A surface that mixes greasy side chains with charged ones poses a chemical problem: a binder must cover the hydrocarbon without leaving nearby charges cut off from both water and a partner. The site here, on a DUF427 domain-containing protein from Actinomycetes, was such a surface, made mostly of strands and loops. The binder was an antibody Fv.

Target sequence: MPKAVWNDVVVAESDDIVVLEGNKYFPRASVREDVLRPSEKHTVCLWKGRASYYSLELDGERAENAVVYYPEPKPDARTIADRVYFTRDIKILD

Starting design: VH: QVQLVQSGAEVKKPGASVKVSCKASGYTFTDYLMHWVRQAPGQGLEWMGYINPDNGKAKYNEKFKGKATMTSDTSASTAYMELSSLRSDDTAVYYCARASRPGGFFGYWGQGTTVTVSS VL: DIVMTQSPSTLSASVGDRVTITCKASQSIRSYLAWYQQKPGKAPKLLISDASTLQSGVPSRFSGSGSGTEFTLTISSLQPDDFATYFCQQSYSRSRTFGQGTKLEIK

Here is the predicted structure of the unmutated complex.
């Protein structure tokens, strides 16, 4: 079962993974709620839509903008709706 | 084959310091955290913290902040833990350990280093 | 910190017995729990990861179960090699904690 690991802590785990452009998208519901923190960062992808972010925080450690999602994906990216992927400080284990 | 080989037993007086080494082989040293676990005589296991050899940053169990300093030398594939201001209740076996997979459980252990602090 | 409480602290049993050791967490740790075996003078050995996943080379008489706050380690037919101390450990929080241990002694 695929896992997203932040240093020494598993923050998401699911067999239901969508791969898009090499990024592994986990169901939003599979992410531990207690580590998520809101972020005002947004970026724009012309074909996927507007990306929004969460930061991770646990036990005094913080990973800024480490979680990426598309709240309103464009039609060609509909498969990543209600999903997140993780950036650089998070290792994905298969 | 993953191996963790620790330095030998140490006998110290109160107030001294000690530096325990853990030499890793059989894997890419910078790919995994190196954890330290303490076991006082006749007692259970206690997680002390880790060093990340990739970036040099350590995370400590609050109980051991100010007592333990965890470092690594990537060129020697070796992790270190230094204990300062030793007291008799620091007498224990100290293990280095590596998770089988990142975020997982400790599949690999050093043989342990006995540190004895006697007055 | 998440407190892990094992019971019993000491267990006397005979070869061939079925034994059960329990581990209780002070809060839900989902399935992020391992069991270790330790013999005198030796480092701990990982037996079971993720509450129920048997590690390679560990005899099938060992099994783990549970989730949330209560977990069990079972040895279905005790062998001479199984007399040791057993520890549970959680990895749900960044500050990993072990149970206090259960010593399994020959009766």

All structures and binding outcomes were computer predictions, not measurements. Numbering runs sequentially along each chain. Binder residues carry VH or VL, and those with neither label belong to the target. Each trial was made on the best design so far, called the reference, and compared with it.

Trial 1 made VL Y92F in CDR-L3, where the tyrosine lay against the target's Arg32 and shared a backbone hydrogen bond with it. The swap was likely a wash for predicted binding, and the reference stood. Phenylalanine kept both contacts, which suggested that the hydroxyl added little.

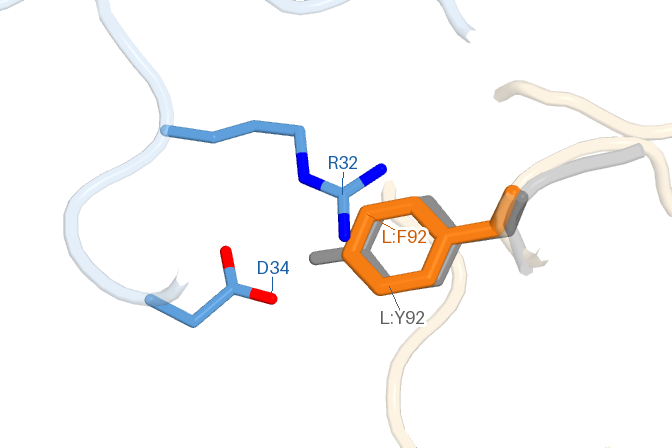
VL Y92F is shown near Arg32 and Asp34, with the old side chain gray, the new one orange and target residues blue. These views use one predicted model apiece and draw its polar contacts as dashes; some don't hold up in repeat predictions, and the text doesn't count them.

Trial 2, VL Y92D, replaced the same ring on Arg32 with a short acid. What this did to modelled binding was weaken it. No reliable pose emerged, so contacts could not explain the result, though losing the ring may have mattered.

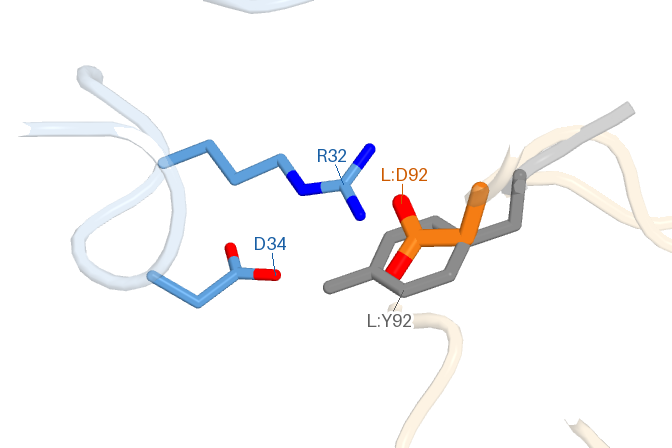
VL Y92D is shown beside target Arg32 and Asp34.

Trial 3 made VL S91D next door, at a serine that only grazed Asp8. In terms of predicted binding, it was a large step backward from the reference. The pose was too uncertain to read, but repulsion between the new carboxylate and Asp8 was a plausible cause.

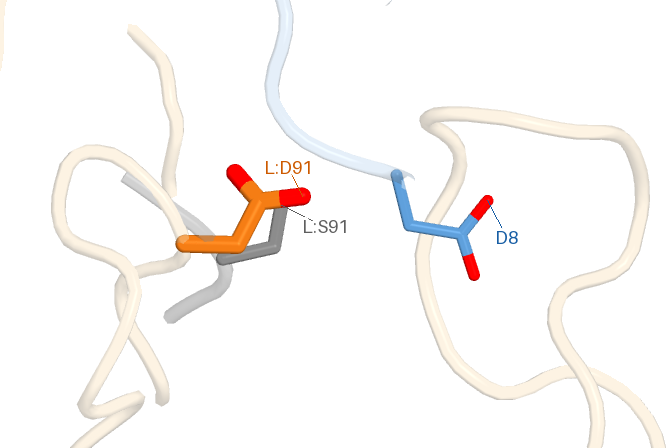
VL S91D is shown with target Asp8.

Trial 4 made VL R94L, also in CDR-L3. The arginine had rested on Val9, Asp59 and Glu61, with a backbone hydrogen bond to Asp59 and a salt bridge to Glu61. The variant was predicted to bind far more strongly and became the reference.

Leucine gave up the salt bridge, kept the other contacts and added Asn7 and Leu58. Elsewhere, VH Tyr50 gained packing and a hydrogen bond with Asn7, and VL Ser95 a backbone hydrogen bond to Asp59. A compact hydrophobic side chain probably suited Val9 and Leu58 better and let neighboring loops settle closer.

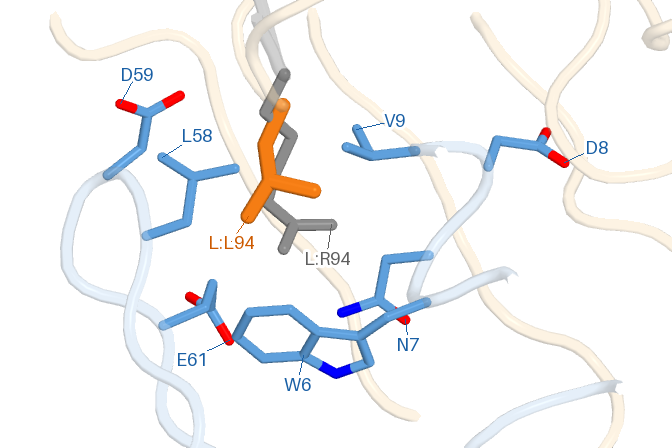
VL R94L is shown among target Asn7, Val9, Leu58, Asp59 and Glu61.

Trial 5, VL R96S, shortened a CDR-L3 arginine that leaned on Asp8 and hydrogen-bonded to its backbone. According to the prediction, the swap made the binder worse at holding the target. Serine made no lasting contact, presumably for lack of reach, and VH Asp54 now sat near the like-charged Asp89.

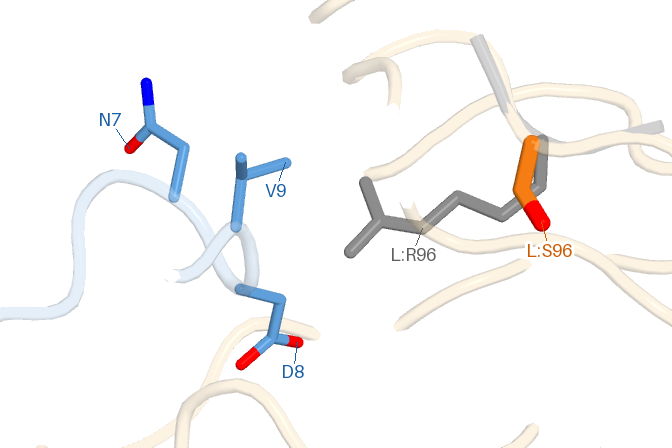
VL R96S is shown with target Asn7, Asp8 and Val9.

Trial 6 paired VH P102D with VH G104V in CDR-H3. The proline had lain against Lys91 and Leu93, while the glycine had no stable contact. The pair was expected to render the binder more potent than the reference, and both swaps were carried forward.

VH Asp102 only brushed Lys3 and Leu93, but VH Val104 nestled against Val5, Asp8, Val9 and Val10. VL Arg96 gained a hydrogen bond to the Asn7 backbone, and VH Gly103 lost its backbone bond to Asp8. Covering the valine patch was a likely source of the gain, although this trial alone could not separate the swaps.

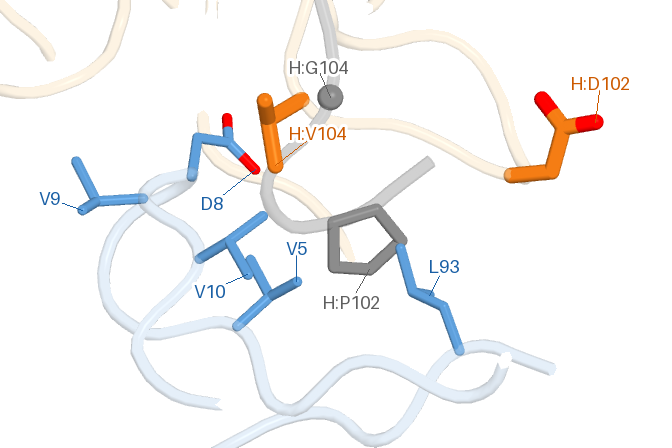
VH P102D and G104V are shown with target Val5, Asp8, Val9, Val10 and Leu93, the old binder laid onto the new pose.

Trial 7, VH V104S, put a small polar residue where valine had covered that patch. It was likely a setback for computed binding. Serine held no steady contact, and VL Arg96 lost its bond to Asn7. VH Arg101 now met Leu93 and VH Asp102 formed a salt bridge with Lys3, but these apparently could not repay the lost packing.

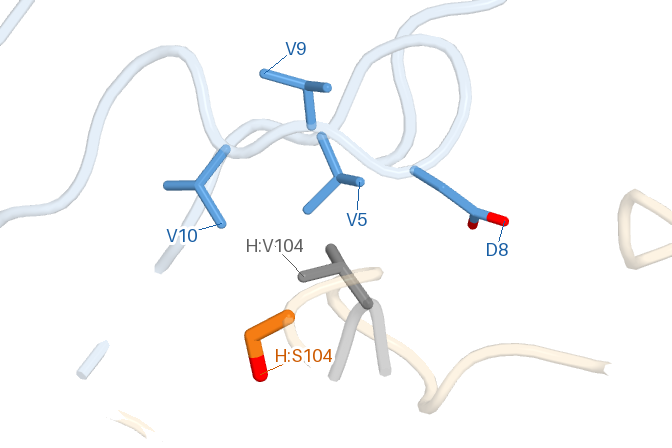
VH V104S is shown with target Val5, Asp8, Val9 and Val10.

Trial 8 made VH A99R at a CDR-H3 alanine that scarcely reached Asp8. What the swap did to predicted binding was strengthen it, and this variant became the reference. Arginine lay along Asp8 and Leu93 and formed a salt bridge with Asp8. Its length probably delivered a positive charge to an acid that the binder already partly covered.

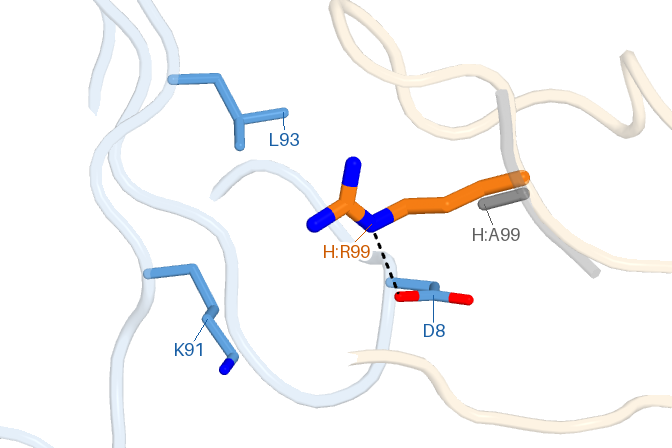
VH A99R is shown with target Asp8, Lys91 and Leu93.

Trial 9, VL D50E, lengthened a CDR-L2 acid that in the reference only grazed Lys3. In terms of modelled binding, it was neither a gain nor a loss, and it was not kept. Glutamate formed a salt bridge with Lys3 but also approached Glu13, so attraction and repulsion may have cancelled.

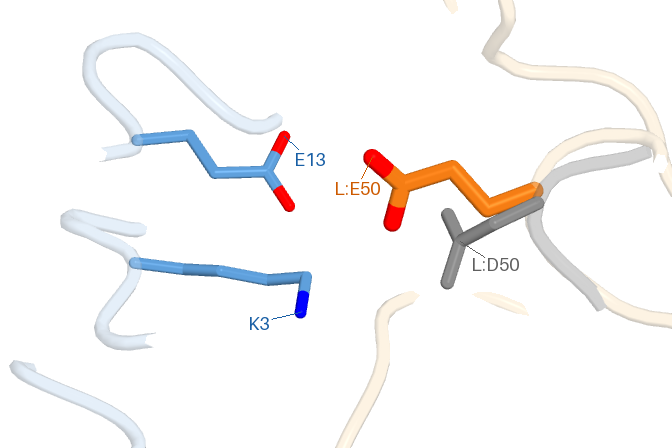
VL D50E is shown with target Lys3 and Glu13.

Trial 10 made VH D31N in CDR-H1, where the aspartate had a backbone hydrogen bond to Lys91. The variant was predicted to bind about as strongly, leaving the reference unchanged. Asparagine kept the bond, which evidently did not need a negative charge.

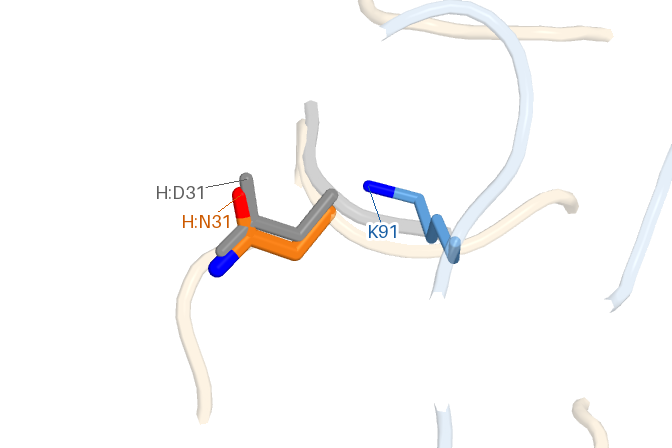
VH D31N is shown beside target Lys91.

Trial 11, VH V104G, removed the side chain resting on Val5, Asp8, Val9 and Val10. According to the prediction, the binder became worse at holding the target. Glycine only skimmed Asp8, while VH Asp102 gained a backbone hydrogen bond to Lys3. Because that aspartate remained, the reversal isolated the valine and supported the inference that its packing had helped in trial 6.

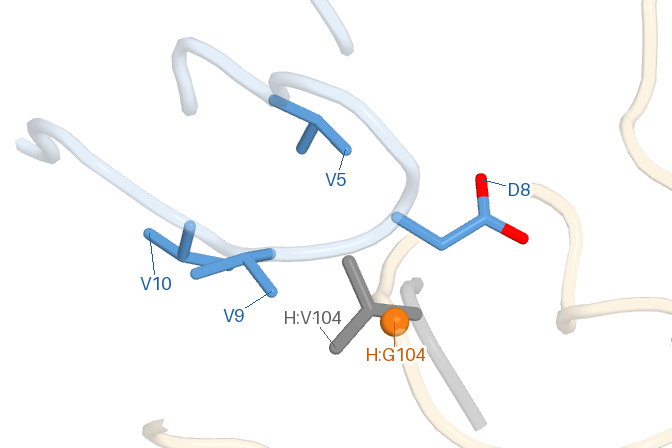
VH V104G is shown with target Val5, Asp8, Val9 and Val10.

Trial 12, VH D31W, placed a bulky ring at the position backbone-bonded to Lys91. The swap was expected to leave the binder about as potent as the reference, and it was set aside. Tryptophan lost the bond and hardly met Lys91, suggesting that this position contributed little.

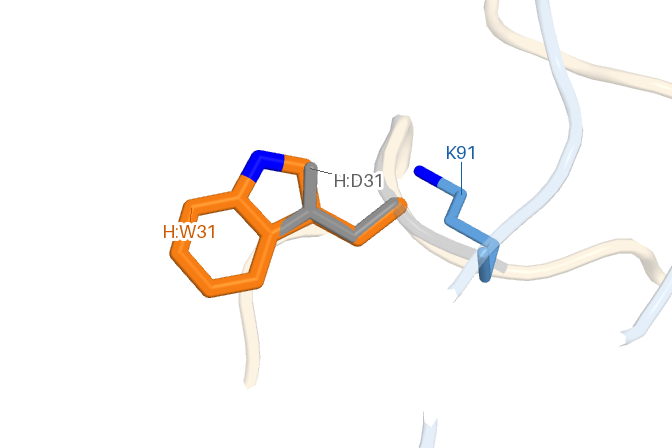
VH D31W is shown beside target Lys91.

Trial 13 repeated VL Y92F on the current reference, whose tyrosine still had its packing and backbone bond with Arg32. It was again likely a wash in the prediction, and tyrosine stayed. Both contacts survived, so the hydroxyl seemed dispensable in this setting too.

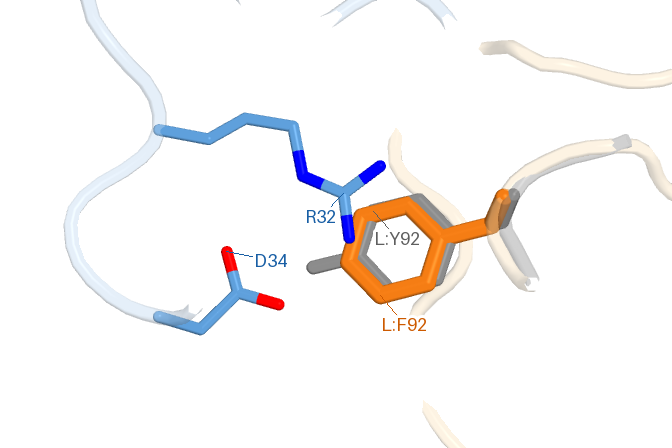
VL Y92F is shown with target Arg32 and Asp34.

Trial 14 repeated VL S91D, with the serine now lightly touching Asp8 and Val9. What it did to computed binding was weaken it. Aspartate touched both just as lightly, but VL Leu94 lost its packing on Asn7, VL Arg96 lost its packing on Asp8, and VH Arg99 came near the like-charged Lys91. An acid beside Asp8 probably unsettled the surrounding network.

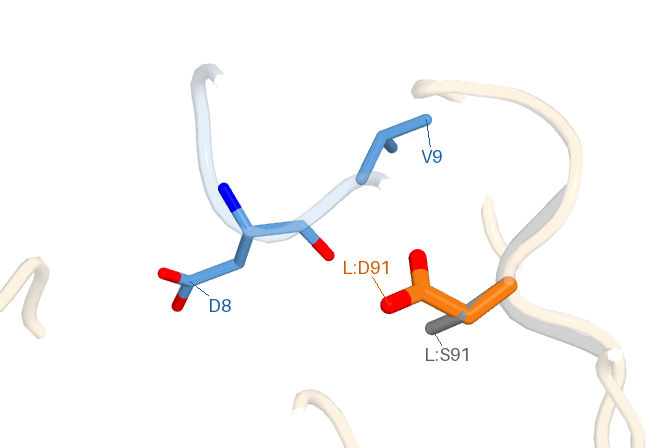
VL S91D is shown with target Asp8 and Val9.

Trial 15 made VH Y50F in CDR-H2, where tyrosine pressed against Asn7 and hydrogen-bonded to it. In terms of predicted binding, it was neither ahead of the reference nor behind, and it was not adopted. Phenylalanine lost the bond but kept the packing, which implied that the bond was worth little, perhaps because water could replace it.

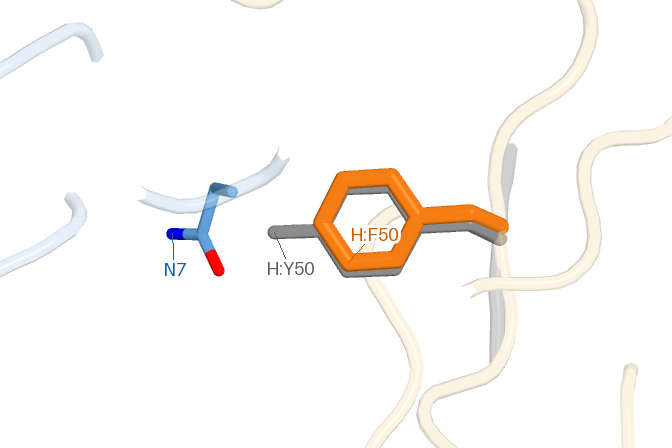
VH Y50F is shown beside target Asn7.

Trial 16, VH G103S, added a small side chain to a CDR-H3 glycine in faint contact with Leu93. By the model, the variant probably bound as strongly, and glycine stayed. Serine met Leu93 no more closely, so there seemed to be room for it but no useful partner.

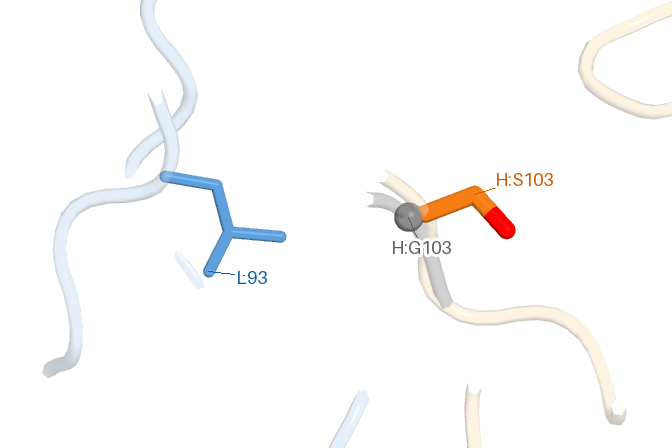
VH G103S is shown beside target Leu93.

Trial 17 combined VH Y50F, at the tyrosine bonded to Asn7, with VL S93G, at a CDR-L3 serine that brushed Val9 and Asp59. According to the prediction, the pair made the binder no better or worse at holding the target, and neither was kept. Phenylalanine still lay on Asn7, glycine grazed Val9, Leu58 and Asp59, and VL Leu94 lost its packing on Val9. The remaining contacts apparently sufficed.

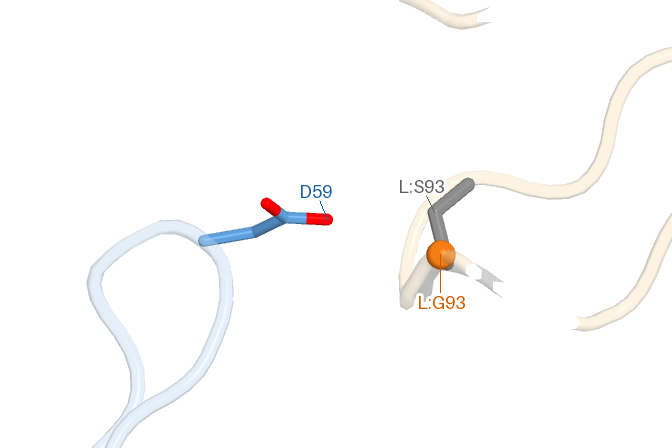
VL S93G is shown beside target Asp59.

The best design overall came from trial 8 and carried VL R94L with VH A99R, P102D and G104V. It was predicted to bind far better than the start, with a confidently modelled interface.

Final design: VH: QVQLVQSGAEVKKPGASVKVSCKASGYTFTDYLMHWVRQAPGQGLEWMGYINPDNGKAKYNEKFKGKATMTSDTSASTAYMELSSLRSDDTAVYYCARRSRDGVFFGYWGQGTTVTVSS VL: DIVMTQSPSTLSASVGDRVTITCKASQSIRSYLAWYQQKPGKAPKLLISDASTLQSGVPSRFSGSGSGTEFTLTISSLQPDDFATYFCQQSYSLSRTFGQGTKLEIK

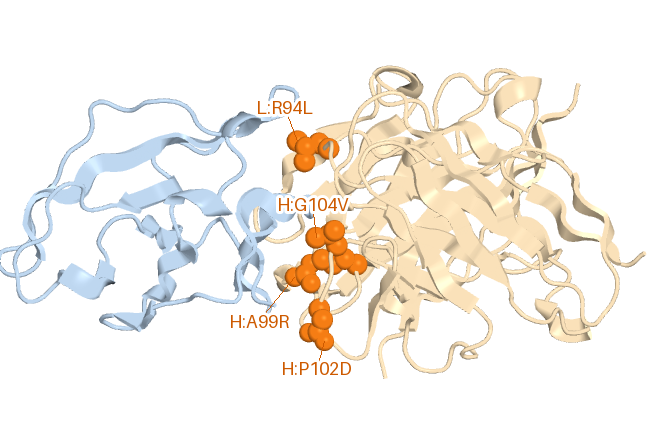
The whole final complex is shown with the target pale blue, the binder pale orange and side chains that differ from the start as orange spheres.

For this target, the predictions favored compact hydrophobic side chains at two positions: leucine at VL 94, against Val9 and Leu58, and valine at VH 104, over Val5, Val9 and Val10. They also favored long, positive side chains around Asp8, with VH Arg99 pairing with its charge and VL Arg96 bonding to the Asn7 and Asp8 backbone. VH Leu33, VH His35, VH Lys59 and VL Tyr32 made further contacts but were never varied.

Either tyrosine or phenylalanine served at VL 92 and VH 50, and the swaps tried at VH 31, VH 103 and VL 50 made little difference. The predictions disfavored aspartate at VL 91 or VL 92, serine at VL 96, and serine or glycine at VH 104. Salt bridges alone were a poor guide: the one to Asp8 came with a gain, those to Lys3 did not, and the one from VL 94 to Glu61 was better traded for closer packing.